The target is a DUF4258 domain-containing protein from the Patescibacteria group, possibly just one domain of it. Its binding site spans helix, strand and loop, and mixes many lysines with aromatic and aliphatic side chains. The binder is an antibody Fv.

Target sequence: MIHFTKYAEEKFDLLNKYKVYFTREQVEDAVKLPEKTGKKNGYLTARKDGIKVIYKREGNVIKIITFFPIK

Starting binder: VH: QVQLQQSGPRLVRPSQTLSLTCAISGDSSPLNIYYLSWIRQSPSRGLEWLGRTILKFPGLDDYAVSVKSRITVNPDTSRNQFTLQLNSVTPEDTALYYCARTELDESDDGEETTYWGQGTLVTVSS VL: QSALTQPASVSGSPGQSITISCTGTSSDIGGGDTVSWYQQHPDKAPKVLLYEVKKRPSGVSSRFSGSKSGNTASLTISGLQAEDQADYHCSSDDDSYAEVFGGGTKLTVL

This is the structural model for those sequences.
């Protein structure tokens, strides 16, 4: 189960101000079927299709902390 | 330029609470994530990570097992500060304490920059 | 007892290259790419030289480079200079998302 933090939900609107248009489906897909994974600073990372997602896993719950564009 | 300025007492008696504050000045951005950490250094143990909090994400804190039962890191976003509280100190807690803030630039491929405070030597003794 | 093992000291002459090792386990260095390196001059706070194994923050000289193989990370300093004389620390996240440090290496420039 994937849960967006309040900040992560608000991140869509923030990125839109900078002409970056991601969908919830794209962010979830990057976590479910990543091209590259990692961990750092007490969180997990996933990359796919120009998106990097920062998240934590607690049991069956994935909590999306933030996401942003990458090159 | 970002600077971290530490303050707090330099002598604490055993069984009391050690309380240190880290004040942050300089730029901030809504496109950054900020990780706030406390690290201490002693001749016998070297550098030792104590804990981390991520601003705006309560409940995502991580603490070192060695201090987890005694430690709290409290952010104060209105004052751009964060505070370490370590309860029930013993002489084993004597160390040079540092705060640090890692900035994850969410607009620049997730580049990270870490700034350290100047350090506060805390002695725990009778 | 440091979680990561570093040599206690290393020395080199100006202009040489030196390498400092940092060895952990599959539960820390071997489990991800979270190695950081710090330079610490006497009576100063540590300064980040490298993070994520080989990434260099802005303002850090390209003479500092990093690598990792298995459970061992390495910091290489090329073109050694007198001001490089300092203590060097490595760190990594472990399986429990705690940060663990090496015991530090004293670099002497002769």

All structures and outcomes here are computational predictions, not experimental measurements. Residues are numbered sequentially along each chain, not by an antibody scheme. Each variant is built on the best design so far, called the baseline, and compared with it.

## Variant 1: heavy-chain 58, 59 and 106

We begin with heavy-chain Pro58→Ser, Gly59→Asn and Glu106→Pro. Of the old residues, only Glu106 steadily engages the target, through hydrogen bonds to Tyr7 and Thr66, a salt bridge to Lys11 and packing against Thr66 and Phe68.

Predicted affinity is similar, so the baseline stays. Pro106 retains only target Phe68, and Asn59 grazes target Lys63. The contacts do not explain why the lost polar bonds cost so little.

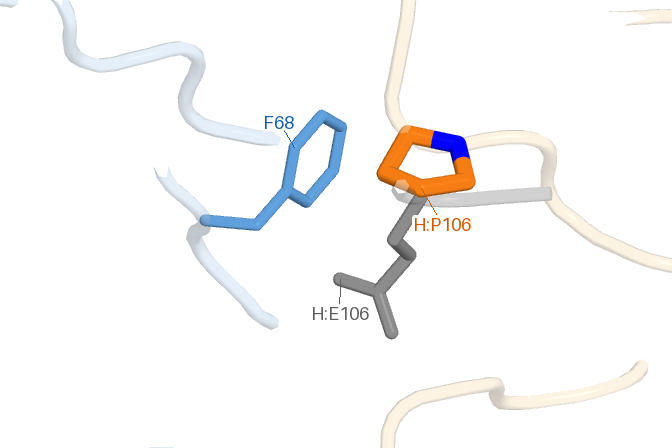
Heavy-chain Glu106→Pro near target Phe68, with the old binder overlaid on the new pose (old side chain gray, new orange, target blue). These views use one predicted model apiece and draw its polar contacts as dashes; the text counts only contacts that most of the models share.

## Variant 2: heavy-chain 35

Heavy-chain Tyr35→Phe removes the hydroxyl from a ring resting against target Tyr43. Our calculations indicate that this is neutral toward complex formation. Phe35 lies against target Asn41 and Tyr43, suggesting that the hydroxyl is dispensable.

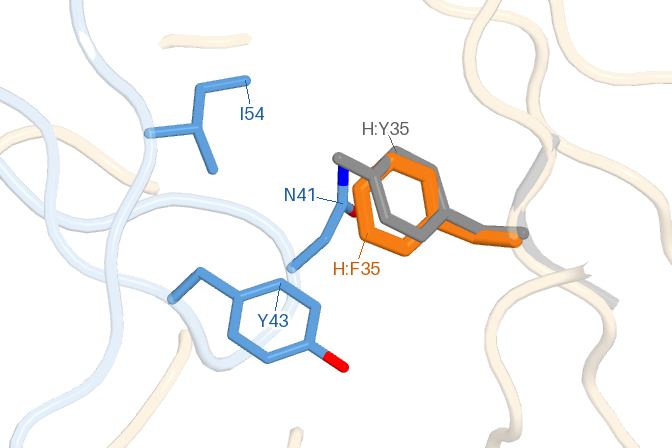
Heavy-chain Tyr35→Phe with target Asn41, Tyr43 and Ile54.

## Variant 3: heavy-chain 52 and 57, light-chain 93

Consider heavy-chain Arg52→Ile and Phe57→Leu with light-chain Asp93→Glu. Arg52 and Asp93 both hydrogen-bond to the backbone of target Asn41, while Phe57 rests on target Tyr7 and Ile65.

The combination hurts predicted binding. The complex cannot be placed reliably, so disrupted bonding to Asn41 is only a possible explanation.

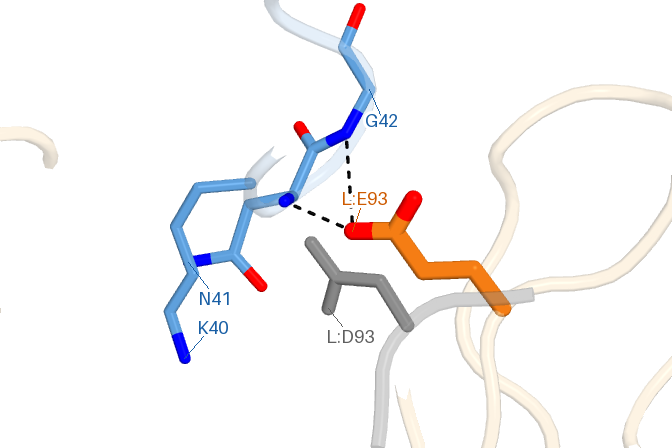
Light-chain Asp93→Glu with target Lys40, Asn41 and Gly42.

## Variant 4: heavy-chain 110

Heavy-chain Gly110→Leu adds bulk where glycine brushes target Lys40 and Phe68. Computed binding is essentially unchanged. The variant's pose is too uncertain to say what the leucine touches.

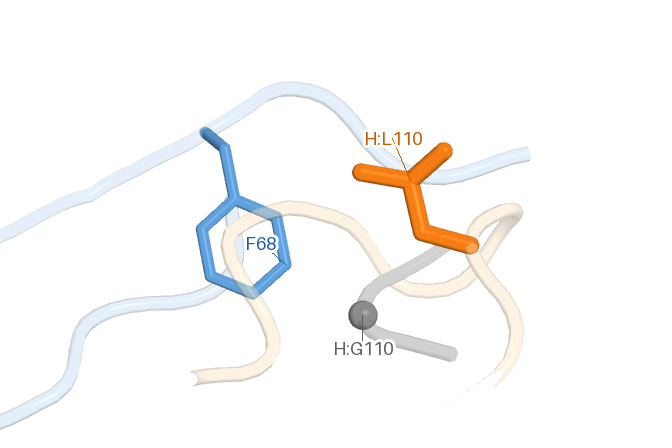
Heavy-chain Gly110→Leu near target Phe68, with the variant overlaid on the earlier design's pose.

## Variant 5: heavy-chain 57

Heavy-chain Phe57→Glu puts an acid in place of the ring lying against target Tyr7 and Ile65. Carrying it, the binder forms a far stronger predicted interaction, and this variant becomes the baseline.

Glu57 sits against target Thr5 and Lys6 and hydrogen-bonds to the Lys6 backbone. Exposed backbone amides at the start of a helix suit a carboxylate, which probably explains the gain. Heavy-chain Leu31 and Arg52 also gain hydrogen bonds, although heavy-chain Glu112 loses its salt bridge to target Lys40.

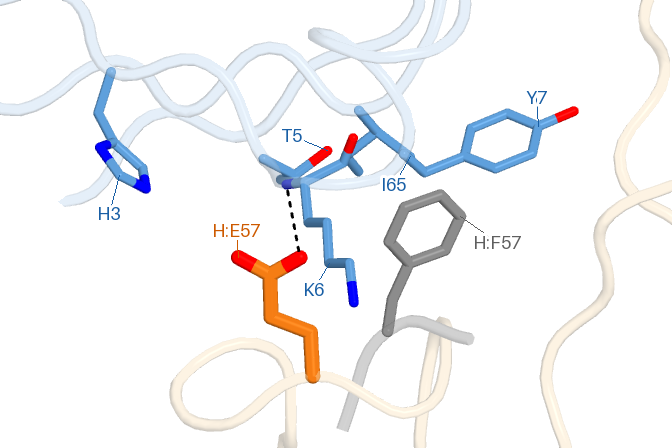
Heavy-chain Phe57→Glu with target Thr5, Lys6, Tyr7 and Ile65.

## Variant 6: heavy-chain 35, light-chain 93 and 94

Heavy-chain Tyr35→Ser accompanies light-chain Asp93→Tyr and Asp94→Gln. In this baseline, Tyr35 hydrogen-bonds to target Asn41, Asp93 to target Asn41 and Gly42, and the Asp94 backbone to target Lys39.

Predicted affinity is higher, and all three substitutions carry forward. In a shifted pose, Ser35 and Tyr93 bond to Asn41, Tyr93 also covers Asn41 and Gly42, and Gln94 has no lasting contact. A flat ring may suit the exposed backbone at a glycine, but its contribution is not isolated.

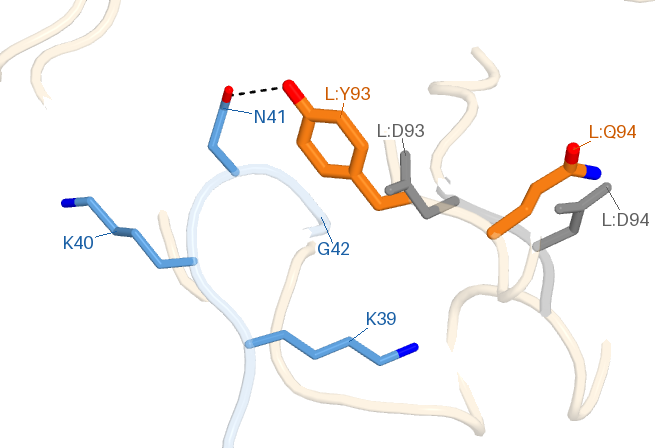
Light-chain Asp93→Tyr and Asp94→Gln with target Lys39, Lys40, Asn41 and Gly42.

## Variant 7: heavy-chain 31 and 35, light-chain 31

Next come heavy-chain Leu31→Arg and Ser35→Val with light-chain Gly31→Pro. Leu31 leans on target Leu14 and Tyr18 and bonds through its backbone to target Tyr7 and Lys11. Ser35 bonds to target Asn41, and Gly31 to target Lys39.

The calculations indicate a neutral effect on complex formation. The pose shifts, and of those contacts only the Tyr7 bond survives. New hydrogen bonds from heavy-chain Arg52 and Glu106 may compensate.

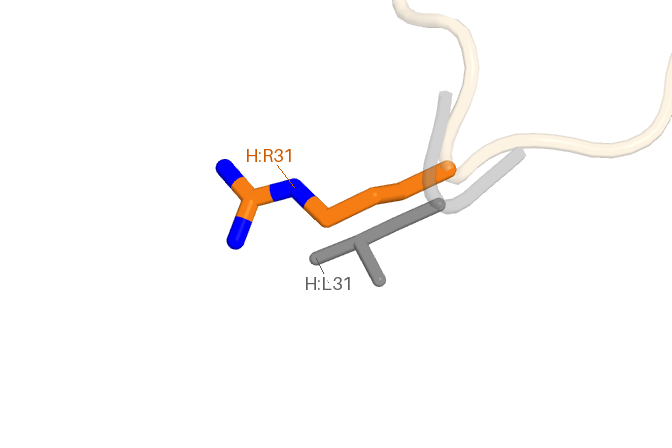
Heavy-chain Leu31→Arg, with the old binder overlaid on the new pose.

## Variant 8: heavy-chain 32 and 105, light-chain 95

Let's talk about heavy-chain Asn32→Met and Asp105→Ile with light-chain Asp95→Glu. The Asn32 backbone bonds to target Tyr7, Asp105 engages target Lys11, Thr66 and Phe68, and Asp95 pairs with target Lys39.

Predicted binding hardly changes. The new residues make glancing contact at most, but heavy-chain Glu106 picks up Tyr7, perhaps offsetting the losses.

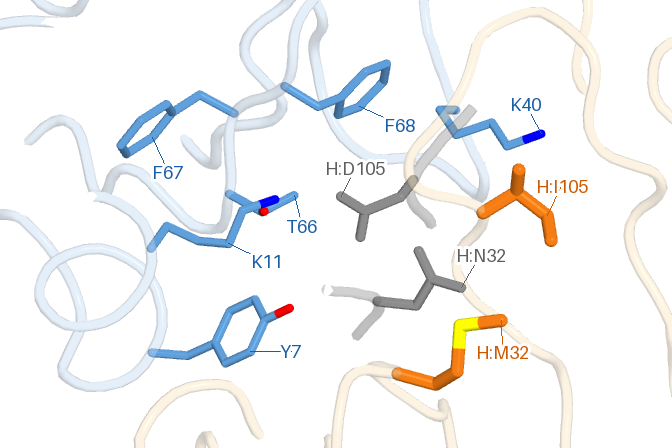
Heavy-chain Asp105→Ile and Asn32→Met with target Tyr7, Lys11, Lys40, Thr66 and Phe68.

## Variant 9: heavy-chain 35

Heavy-chain Ser35→Asn enlarges a hydrogen-bond partner of target Asn41. Computed binding stays level with the baseline. Asn35 only grazes Asn41, so that bond seems to contribute little.

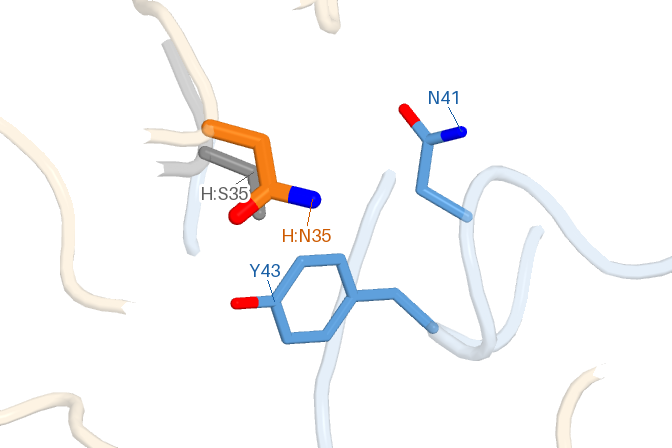
Heavy-chain Ser35→Asn with target Asn41 and Tyr43.

## Variant 10: light-chain 93

Light-chain Tyr93→Trp replaces the ring that covers target Asn41 and Gly42 and bonds to Asn41. With tryptophan, the modelled interaction roughly matches the baseline's, so tyrosine stays. Trp93 keeps the packing without the hydrogen bond, suggesting that the ring face matters more.

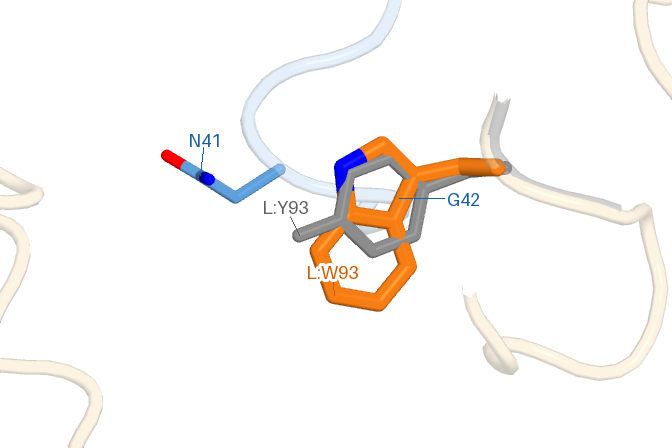
Light-chain Tyr93→Trp with target Asn41 and Gly42.

## Variant 11: heavy-chain 54

Heavy-chain Ile54→Tyr alters a residue nestled against target Tyr43. Predicted affinity is far lower than the baseline's. Tyr54 loses that contact and merely skims target Gly42 and Lys56. The pose shifts and backbone bonds to target Tyr7 and Lys11 disappear, plausibly because the larger ring does not fit.

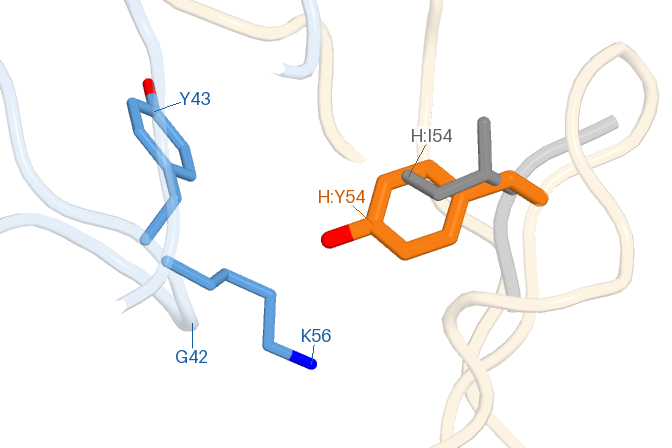
Heavy-chain Ile54→Tyr with target Gly42, Tyr43 and Lys56.

## Variant 12: heavy-chain 33 and 52, light-chain 52

Heavy-chain Ile33→Leu and Arg52→Leu join light-chain Glu52→Arg. Ile33 touches target Tyr7 and Thr66, heavy-chain Arg52 hydrogen-bonds to target Asn41 and Tyr43, and light-chain Glu52 pairs with target Lys40.

Our calculations indicate that this set strongly disfavors complex formation. Leu33 still reaches Tyr7, but the polar contacts of both positions 52 vanish, as does the salt bridge from heavy-chain Asp62 to target Lys56. Any of these losses could contribute.

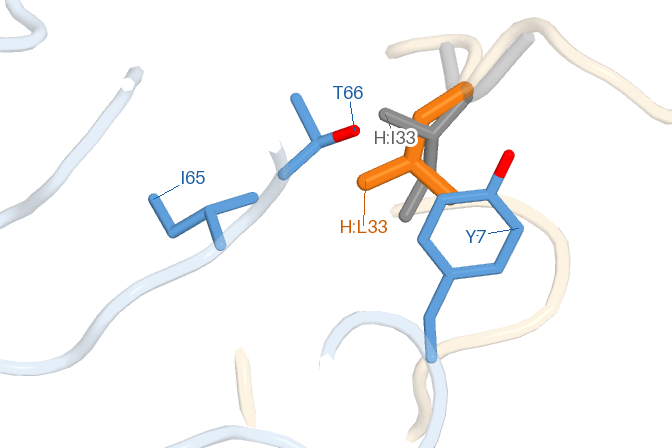
Heavy-chain Ile33→Leu with target Tyr7, Ile65 and Thr66.

## Variant 13: heavy-chain 35, light-chain 93 and 94

Now take heavy-chain Ser35→Phe with light-chain Tyr93→Trp and Gln94→Asp. Ser35 and Tyr93 bond to target Asn41, Tyr93 also covers target Gly42, and Gln94 has no stable partner.

The combination helps predicted binding and becomes the baseline. Phe35 meets target Asn41 and Tyr43, Trp93 covers Asn41 and Gly42, and Asp94 brushes target Lys39. Two rings may enclose this loop more snugly. Since Trp93 alone is neutral, the gain probably needs at least one companion substitution.

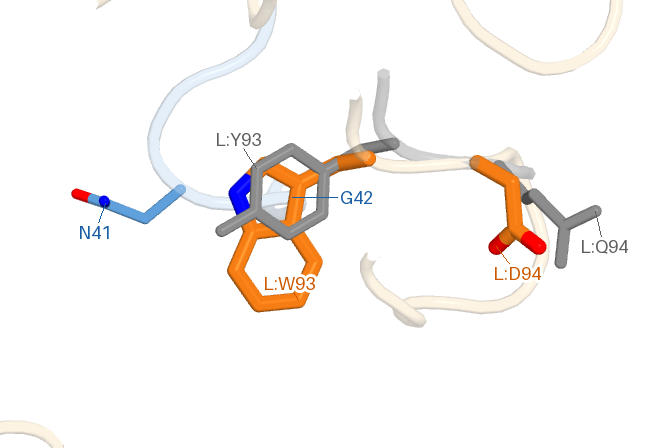
Light-chain Tyr93→Trp and Gln94→Asp with target Asn41 and Gly42.

## Variant 14: heavy-chain 31

Heavy-chain Leu31→Ile reshapes a residue that touches target Leu14 and bonds through its backbone to target Tyr7. Computed binding is about unchanged. Ile31 holds neither contact, but new ones from heavy-chain Leu55, Gly59 and Leu60 may make up the difference.

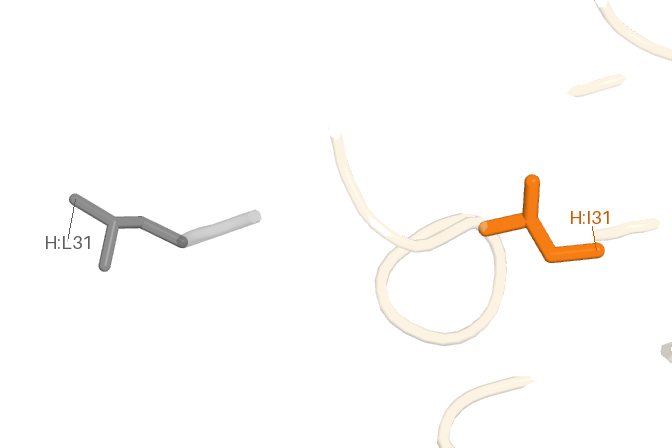
Heavy-chain Leu31→Ile, with the old binder overlaid on the new pose.

## Variant 15: heavy-chain 52

Heavy-chain Arg52→Leu now appears alone. The arginine bonds to the backbone of target Asn41 and lies against target Tyr43.

Carrying leucine, the binder forms a far weaker predicted interaction. Leu52 scarcely reaches Tyr43 and has no side-chain hydrogen-bond donor, so arginine's length and polar tip both appear useful. This loss may also underlie variants 3 and 12.

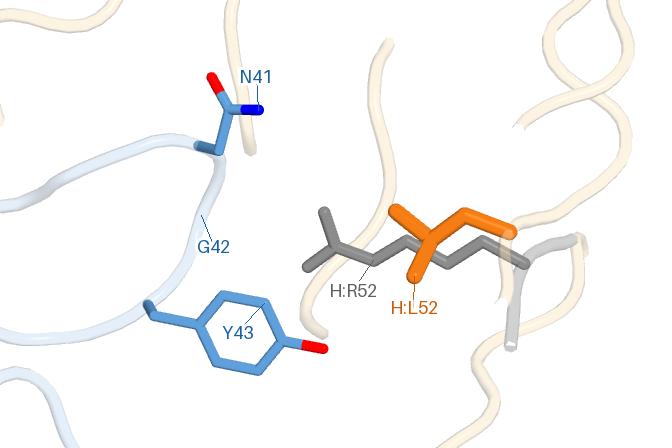
Heavy-chain Arg52→Leu with target Asn41, Gly42 and Tyr43.

## Variant 16: heavy-chain 105 and 107, light-chain 97

Heavy-chain Asp105→Arg and Ser107→Gln accompany light-chain Tyr97→Phe. Asp105 now only grazes target Lys40 and Phe68, and Ser107 grazes Phe68. Tyr97 lies against target Gly42, Tyr43, Lys56 and Arg57, bonding to the Arg57 backbone.

Predicted affinity is lower. Phe97 retains only Gly42 and Lys56, Arg105 finds no lasting partner, and Gln107 skims target Lys71. The missing hydroxyl could be responsible, as could added positive charge near a lysine-rich surface.

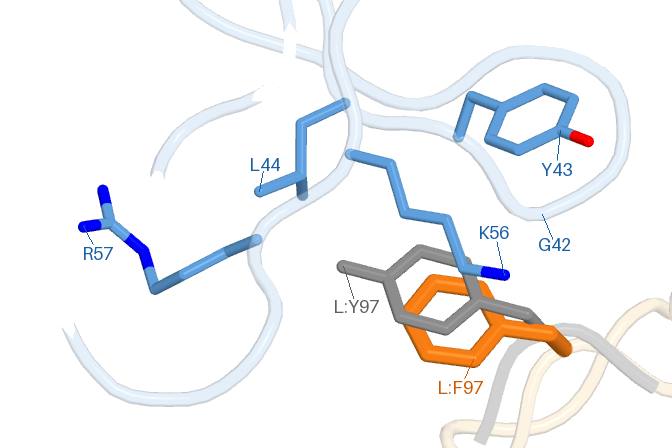
Light-chain Tyr97→Phe with target Gly42, Tyr43, Lys56 and Arg57.

## Variant 17: heavy-chain 31 and 106, light-chain 31

Heavy-chain Leu31→Tyr and Glu106→Ser join light-chain Gly31→Gln. Leu31 contacts target Tyr7 and Leu14, Glu106 engages target Tyr7, Lys11, Thr66 and Phe68, and Gly31 brushes target Lys39.

The calculations indicate that these substitutions disfavor complex formation. Tyr31 adds a bond to target Tyr18 and Gln31 settles against Lys39, but Ser106 loses the glutamate's salt bridge and hydrogen bonds. That loss is an uncertain explanation, because variant 1 tolerates proline here on an earlier baseline.

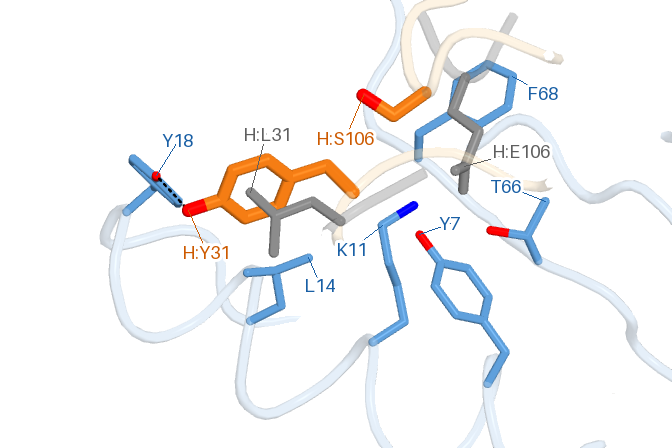
Heavy-chain Glu106→Ser and Leu31→Tyr with target Tyr7, Lys11, Leu14, Tyr18, Thr66 and Phe68.

## What this target wants from a binder

The best design is variant 13, with far stronger predicted binding than the start. Its net changes are heavy-chain Tyr35→Phe and Phe57→Glu and light-chain Asp93→Trp, and its interface is modelled with confidence.

Final binder: VH: QVQLQQSGPRLVRPSQTLSLTCAISGDSSPLNIYFLSWIRQSPSRGLEWLGRTILKEPGLDDYAVSVKSRITVNPDTSRNQFTLQLNSVTPEDTALYYCARTELDESDDGEETTYWGQGTLVTVSS VL: QSALTQPASVSGSPGQSITISCTGTSSDIGGGDTVSWYQQHPDKAPKVLLYEVKKRPSGVSSRFSGSKSGNTASLTISGLQAEDQADYHCSSWDDSYAEVFGGGTKLTVL

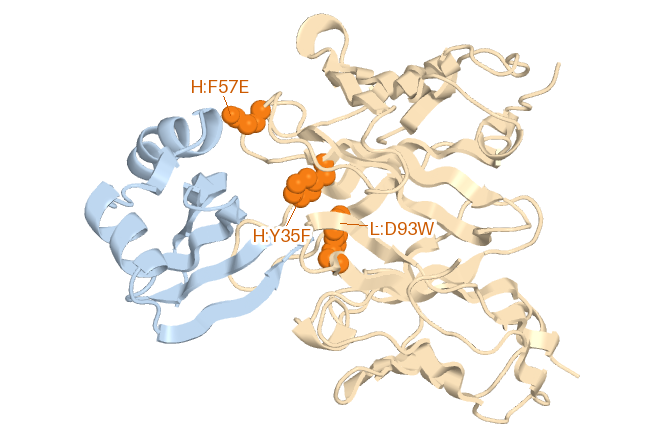
The final complex, with the target pale blue, the binder pale orange and side chains that differ from the start as orange spheres.

The predictions most clearly favor three heavy-chain residues, each tested by a single substitution: glutamate at 57 for the backbone of target Lys6 and Tyr7, arginine at 52 for target Asn41 and Tyr43, and isoleucine over bulky tyrosine at 54.

Combined substitutions give less direct support to aromatic rings at light-chain 93 and heavy-chain 35 around target Asn41, although position 35 tolerates several side chains. They also tentatively favor keeping light-chain Tyr97, along with heavy-chain Glu106 and light-chain Glu52 opposite target Lys11 and Lys40, respectively.

The predictions argue against aliphatic replacements for heavy-chain Arg52, a large ring at heavy-chain 54 and, less certainly, exchanging acids for arginine near the target's lysines.